The starting design was a 119-residue nanobody that sat against a mostly helical surface of a TssQ family T6SS-associated lipoprotein from Pseudomonas, touching it with all three CDR loops and part of its framework. Structures and binding effects alike were predicted from modelled interfaces, and none was measured.

Target: MKTLHFLSTSLLIGLVALASGCGSHPDAPPAPPANDTQAHAESTFGEGLRLYEAGHYYLAEEQFLSPSLWAGDTQVQLKALKYLAFSYCVTERPIQCRFSFDRALQIDPTFHLGTAEASHPLWGPVFVSAARR

Starting design: QVQLVESGGGLVQAGGSLRLSCAASGIISGIINMGWYRQAPGKERELVAGIMISDGSTYYADSVKGRFTISRDNAKNTVYLQMNSLKPEDTAVYYCAALSWGRGFKMYWGQGTQVTVSS

Predicted structure:
């Protein structure tokens, strides 16, 4: 009873796959794409995050600063600004780290770090200072 | 602090070409990337093409790839959009934009230039 009616879902998924191309995720509600700009922004963020997690901070920075990312919505921009700040702080660029947090707070005054992130010795104090202004 | 001035828009027949220019002035040493956006009536603004200042790497929207070319003249602080094989769907106001360093990062916008492609 948990996997009901693959008949209708399979037909709809087939139509979406033909119209949208292969590799669509059928388990999420399909949101109509506004345009390919947001999809490219999300893809650019994904590549930047992969590079960041691999410790390639300068390469990650290039992705997070790219035109395709900055054409995206505020959510992808906020995510990029967080990892830009992290990348700057761990590469001895505390001024750019602070500017990235300042911009995130300008876009969204409720922007915050997760508890584990906030305790980091390099970027945690910088975020606390940015948020108090 | 950054001023962007577009030129080169106009009316052109389908299959024709146009070249847009965007001259940057003011405090330009902090520019990170530049790009061209477009907005057709009733649609959201979309990125058409972009260029990273650091290494010259480029981005193109899928709808313009192979037809449009973005380039930069570093000596004149000018970005160009060469638009070939124009289609009526390319009809829009085209805006130059620049991302620049400042407190937090800031996007600067030009005034826009109209491109109209007739069939």
């Amino acid at each position: 009873m948990k996997t009901l009616h693959f008949l209708s879902t399979s037909l709809l998924i087939g139509l979406v796959a033909l119209a949208s191309g292969c590799g669509s995720h059928p388990d999420a509600p399909p949101a109509p794409p506004a345009n390919d700009t947001q999809a490219h922004a999300e893809s650019t963020f994904g590549e930047g995050l992969r590079l960041y997690e691999a410790g390639h901070y300068y390469l990650a920075e290039e992705q997070f600063l790219s035109p395709s990312l900055w054409a995206g919505d505020t959510q992808v921009q906020l995510k990029a600004l967080k990892y830009l700040a992290f990348s700057y702080c761990v590469t001895e660029r505390p001024i750019q780290c602070r500017f990235s947090f300042d911009r995130a707070l300008q876009i969204d005054p409720t922007f915050h770090l997760g508890t584990a992130e906030a305790s980091h010795p390099l970027w945690g104090p910088v975020f606390v200072s940015a948020a108090r202004r | 602090q950054v001023q962007l001035v577009e030129s080169g828009g106009g009316l052109v027949q389908a299959g024709g070409s146009l070249r847009l220019s965007c001259a940057a002035s003011g405090i330009i040493s902090g520019i990170i990337n530049m790009g061209w956006y477009r907005q057709a009536p009733g649609k959201e603004r979309e990125l058409v093409a972009g260029i990273m200042i650091s290494d010259g790497s480029t981005y193109y929207a899928d709808s313009v790839k192979g037809r449009f070319t973005i380039s930069r003249d570093n000596a004149k602080n000018t970005v160009y959009l060469q638009m070939n094989s124009l289609k009526p769907e390319d009809t829009a106001v085209y805006y130059c934009a620049a991302l620049s360093w400042g407190r937090g990062f800031k996007m600067y916008w030009g005034q826009g230039t109209q491109v109209t492609v007739s069939s």

Residues are numbered sequentially along each chain, without an antibody numbering scheme. The nanobody's Ile32, Asn33 and Met52 gathered around the target's Leu65 to Pro67. Framework residues Tyr37 and Leu47 met the target's Ala71, and CDR2's Tyr59 lay against its His40 and Ser68. From CDR3, Leu99 touched the target's Trp70, Trp101 reached its Tyr88 and Gln96, and Phe105 rested on a largely nonpolar patch.

The first round changed serine 54 to glycine in CDR2, and the variant's predicted affinity sank below that of the running best, then the starting design. The serine had only grazed the target's Glu62, and the glycine made no lasting contact. Losing a hydroxyl near that carboxylate, or loosening the loop, may explain the drop.

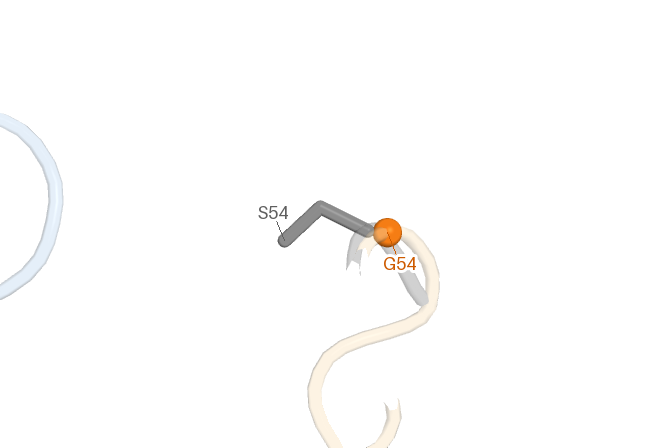
Serine 54 to glycine, with no target residue near enough to draw; close-ups show old side chains in gray, new ones in orange and target residues in blue. Only one of the repeated predictions is pictured each time, with dashes for its possible hydrogen bonds; the discussion ignores those that don't recur across predictions.

Phenylalanine 105 to aspartate, in CDR3, made the nanobody a far poorer predicted binder. The ring had lain against the target's Leu65, Trp70, Leu81, Leu84, Ser100 and Arg103, with a backbone hydrogen bond to that arginine. The variant could not be placed reliably, probably because a carboxylate is costly to strip of water and bury among nonpolar groups.

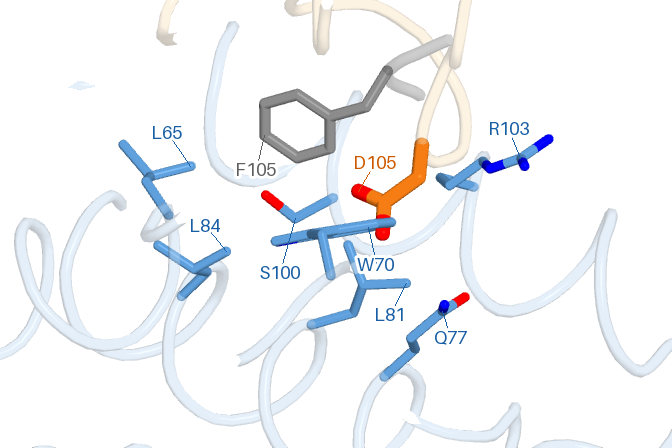
Phenylalanine 105 to aspartate, overlaid on the earlier pose near the target's Leu65, Trp70, Leu81 and Leu84.

Pairing asparagine 33 to lysine in CDR1 with methionine 52 to asparagine in CDR2 gave a large loss in computed binding. Asn33 had hydrogen-bonded to the backbone of the target's Leu65 and touched Pro67, while Met52 had covered that same stretch. No dependable pose emerged, and the blame could not be divided between the swaps.

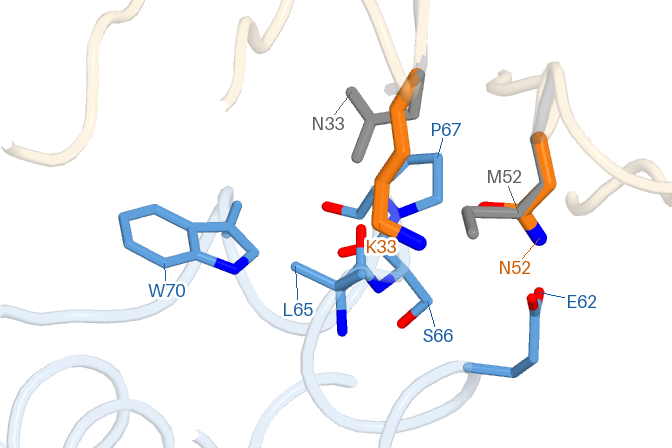
Asparagine 33 to lysine and methionine 52 to asparagine, overlaid beside the target's Leu65, Ser66 and Pro67.

The variant with glycine 50 to serine in CDR2 and arginine 103 to serine in CDR3 showed much poorer predicted binding. The old residues had only brushed the target, at Pro67 and Phe99 respectively. Such light contacts did little to explain why the modelled pose became uncertain.

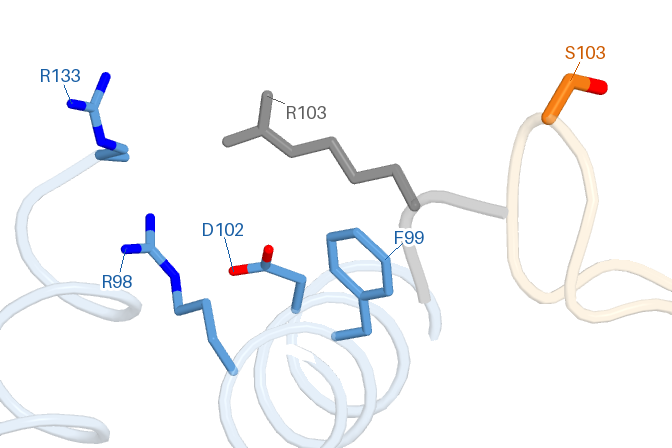
The nanobody's arginine 103 to serine, overlaid near the target's Arg98, Phe99, Asp102 and Arg133.

The expected affinity conferred by asparagine 33 to threonine alone trailed far behind the running best, and the complex had no trustworthy pose. Threonine is polar too, but it is shorter and branches near the main chain. It probably could not reproduce the amide's hydrogen bond to the backbone of the target's Leu65.

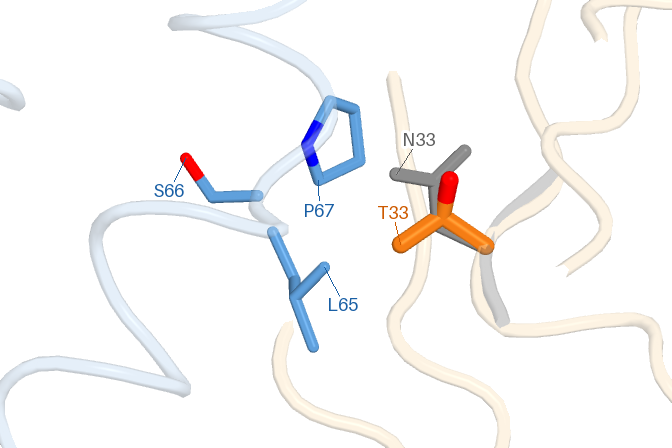
Asparagine 33 to threonine, overlaid next to the target's Leu65, Ser66 and Pro67.

The next round combined tyrosine 59 to phenylalanine with phenylalanine 105 to leucine, and predicted affinity improved. Phe59 kept the tyrosine's contacts with the target's His40 and Ser68. Leu105 held on to the target's Leu65, Trp70 and Arg103, backbone hydrogen bond included, but gave up Leu81, Leu84 and Ser100. The pose shifted, bringing the nanobody's Leu99 onto the target's Leu65. The pair may have allowed a better overall seating, though neither swap could be credited alone. Both entered the running best.

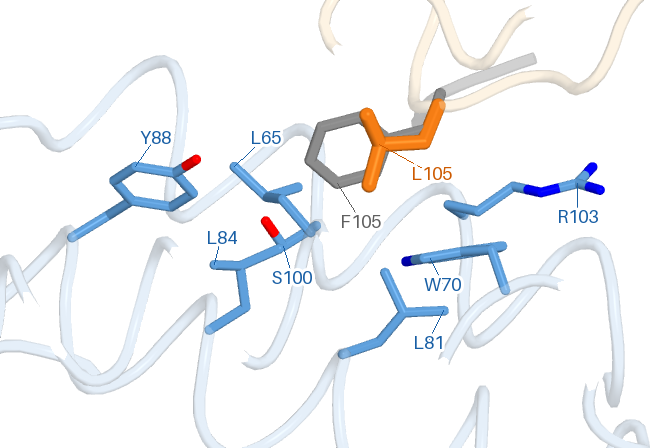
Phenylalanine 105 to leucine among the target's Leu65, Trp70, Leu81, Leu84 and Arg103.

With leucine 105 to aspartate, predicted affinity fell far below the new running best. A side chain that had nestled against the target's Leu65 and Trp70 became charged, and again no convincing pose resulted. The target's nearby Arg103 apparently could not compensate for placing an acid on this greasy surface.

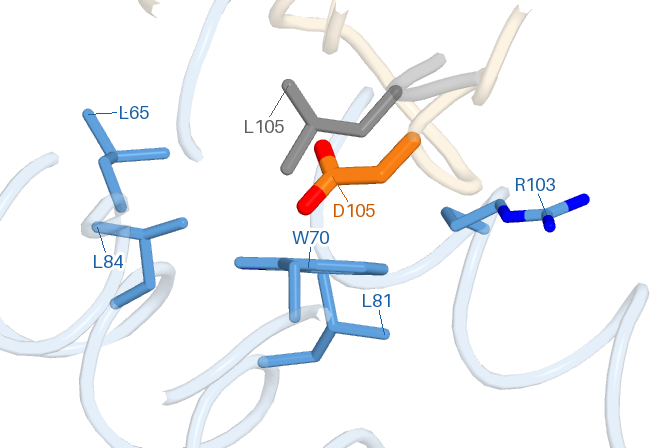
Leucine 105 to aspartate, overlaid near the target's Leu65, Trp70 and Arg103.

Lysine 106 to tyrosine, in CDR3, made the nanobody a better predicted binder. The lysine had made no persistent contact, whereas the tyrosine leaned on the target's Arg103 and Gln106 and hydrogen-bonded to the glutamine. The nanobody's own Arg103 also settled against the target's Phe99. A ring with a hydroxyl plausibly suited this polar edge better than a positive charge beside an arginine. The swap was carried forward.

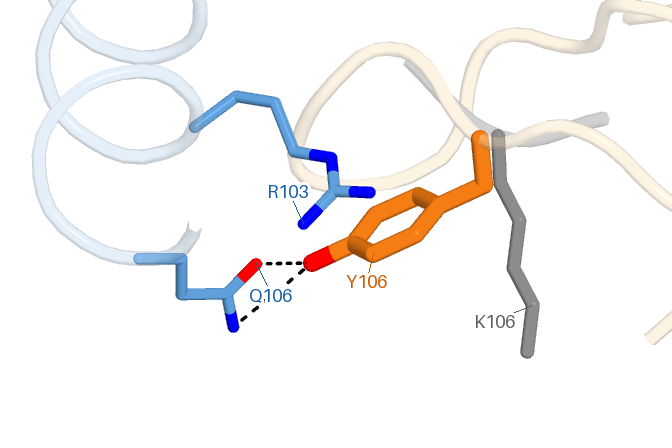
Lysine 106 to tyrosine beside the target's Arg103 and Gln106.

For leucine 105 to glutamine, the result was a large loss in modelled binding. Glutamine kept neither the leucine's contacts with the target's Leu65 and Trp70 nor its backbone hydrogen bond. The nanobody shifted, its Trp101 leaving the target's Gln96 for Leu65 and Leu84, and its Leu99 slipping off Leu65. Even an uncharged polar group seemed ill suited to this patch.

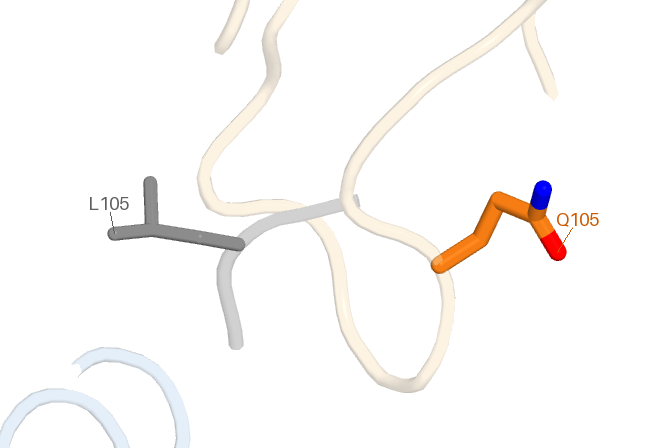
Leucine 105 to glutamine, with the old binder laid onto the new pose and no target residue near enough to draw.

The glycine 50 to leucine variant showed much poorer predicted binding and could not be positioned with any certainty. Glycine had just skimmed the target's Pro67, so its value may have lain in leaving room for the proline or in preserving the shape of CDR2.

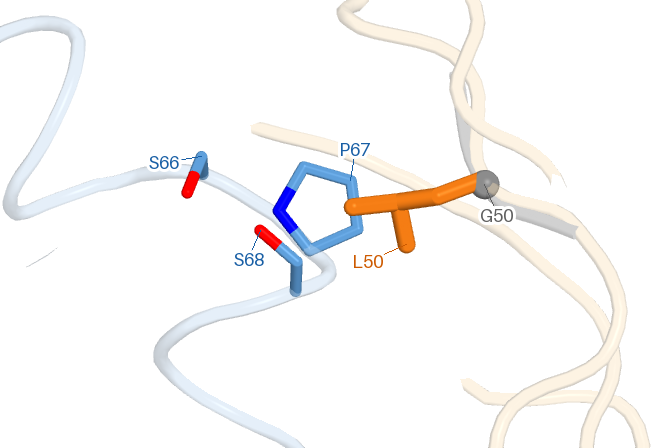
Glycine 50 to leucine, overlaid by the target's Ser66, Pro67 and Ser68.

The computed affinity conferred by glycine 50 to tryptophan together with tyrosine 106 to threonine lagged far behind the running best, with no reliable pose. One swap put a bulky ring where glycine had neighboured the target's Pro67, and the other removed the ring that met its Arg103 and Gln106. Crowding would fit the other variants at position 50, but either change could have contributed.

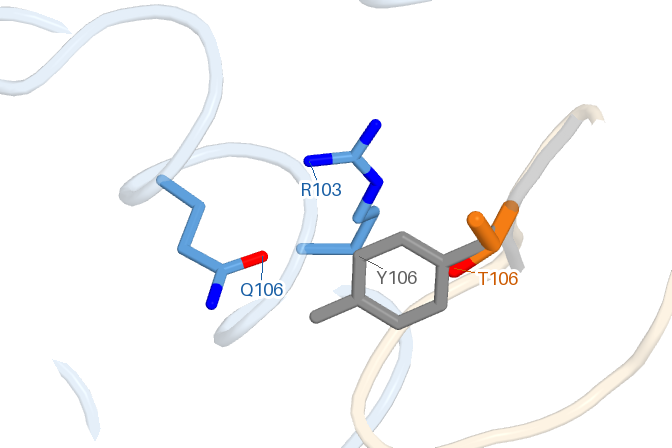
Tyrosine 106 to threonine, overlaid near the target's Arg103 and Gln106.

Then came isoleucine 32 to valine in CDR1, and predicted affinity rose. The smaller residue still touched the target's Leu65, and the nanobody's Met52 gained contact with the target's Glu62. Meanwhile its Leu47 lost a backbone hydrogen bond to the target's Thr37, and its Leu99 and Trp101 parted from the target's Leu65 and Gln96. These contacts offered no clear explanation for the gain. Valine joined the running best.

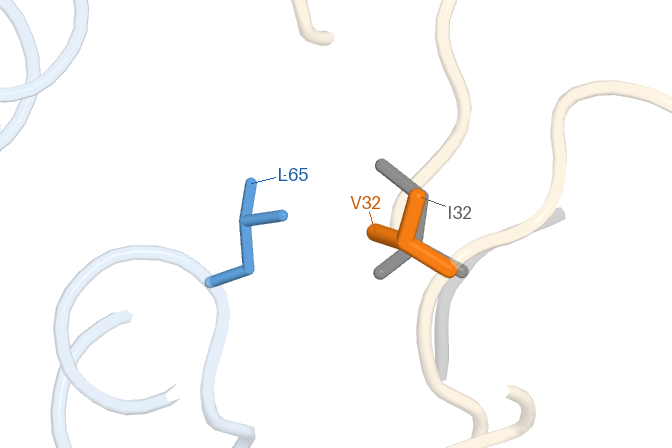
Isoleucine 32 to valine next to the target's Leu65.

The methionine 52 to phenylalanine variant's expected affinity dropped far below the running best. The ring retained the target's Leu65, Ser66 and Pro67 but lost Glu62, and the pose moved, bringing framework Glu44 against the target's Pro33 and Ala34. Flexible, nonpolar methionine probably followed this surface more closely than a rigid ring could.

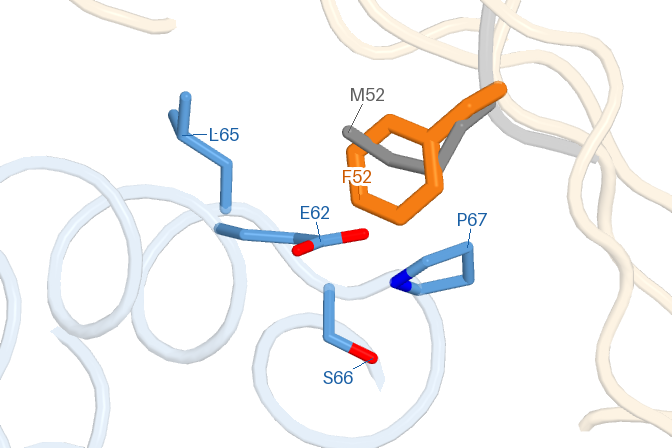
Methionine 52 to phenylalanine, with the old binder laid onto the new pose near the target's Glu62, Leu65, Ser66 and Pro67.

Glycine 104 to asparagine with leucine 105 to tyrosine made the nanobody a far weaker predicted binder, with no well-defined pose. The glycine had lightly touched the target's Phe99 and Arg103, and the leucine had covered its Leu65 and Trp70. A strained CDR3 backbone or a buried hydroxyl could have been responsible, but the effects were not separated.

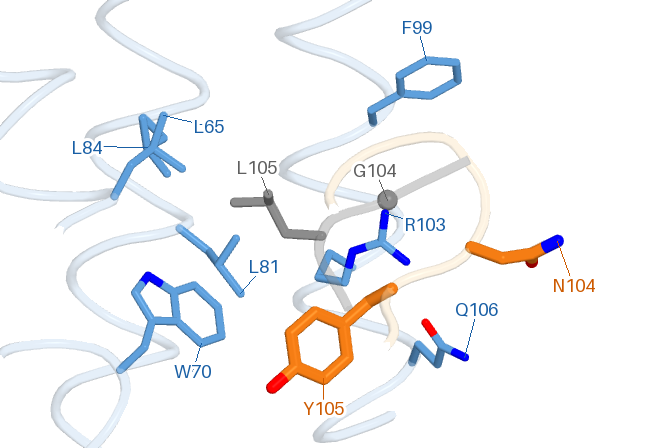
Glycine 104 to asparagine and leucine 105 to tyrosine, with the target's Leu65, Trp70, Phe99 and Arg103.

Phenylalanine 59 to tyrosine with leucine 105 to phenylalanine restored two starting residues, and the result was a large loss in predicted binding. Tyr59 added a hydrogen bond to the target's His40, and Phe105 reached its Leu81 and Arg103 while keeping Leu65 and Trp70. Elsewhere, however, the nanobody's Met52, Arg103 and Tyr106 lost their packing against the target's Ser66, Phe99 and Arg103, respectively. The local gains seemed to come at the expense of the wider fit.

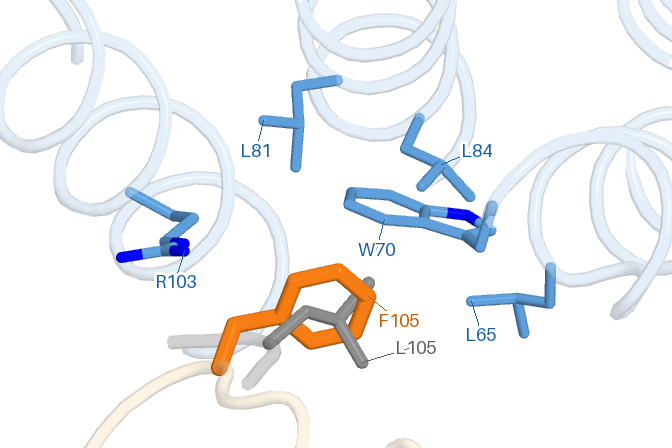
Leucine 105 to phenylalanine among the target's Leu65, Trp70, Leu81, Leu84 and Arg103.

The best design overall carried isoleucine 32 to valine, tyrosine 59 to phenylalanine, phenylalanine 105 to leucine and lysine 106 to tyrosine. It was predicted to bind far better than the start, through a confidently modelled interface.

Final design: QVQLVESGGGLVQAGGSLRLSCAASGIISGIVNMGWYRQAPGKERELVAGIMISDGSTFYADSVKGRFTISRDNAKNTVYLQMNSLKPEDTAVYYCAALSWGRGLYMYWGQGTQVTVSS

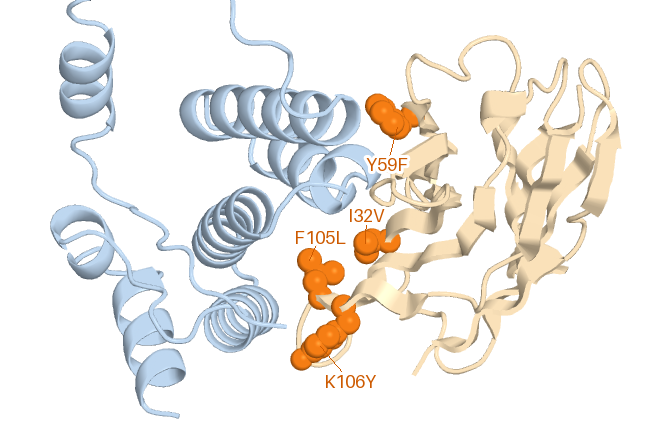
The whole final complex, with the target pale blue, the binder pale orange and the side chains that differ from the start as orange spheres.

The predictions favored a binder that covered the target's Leu65 and Trp70 with a nonpolar side chain at position 105, preferably leucine in combination with Phe59. Around the target's Glu62 to Pro67, they favored a compact valine at 32, asparagine's hydrogen bond at 33, glycine at 50, a pliable methionine at 52 and serine at 54, which hydrogen-bonded to that glutamate in the final model. Against the target's Arg103 and Gln106, they favored tyrosine at 106, offering both a ring and a hydroxyl. The binder's Tyr37, Leu47, Leu99 and Trp101 supplied further packing but were never varied, and its Arg103, changed only as part of a pair, ended in a salt bridge with the target's Asp102. The predictions argued against charged or polar side chains at 105, bulk at 50, a rigid ring at 52 and replacing the amide at 33.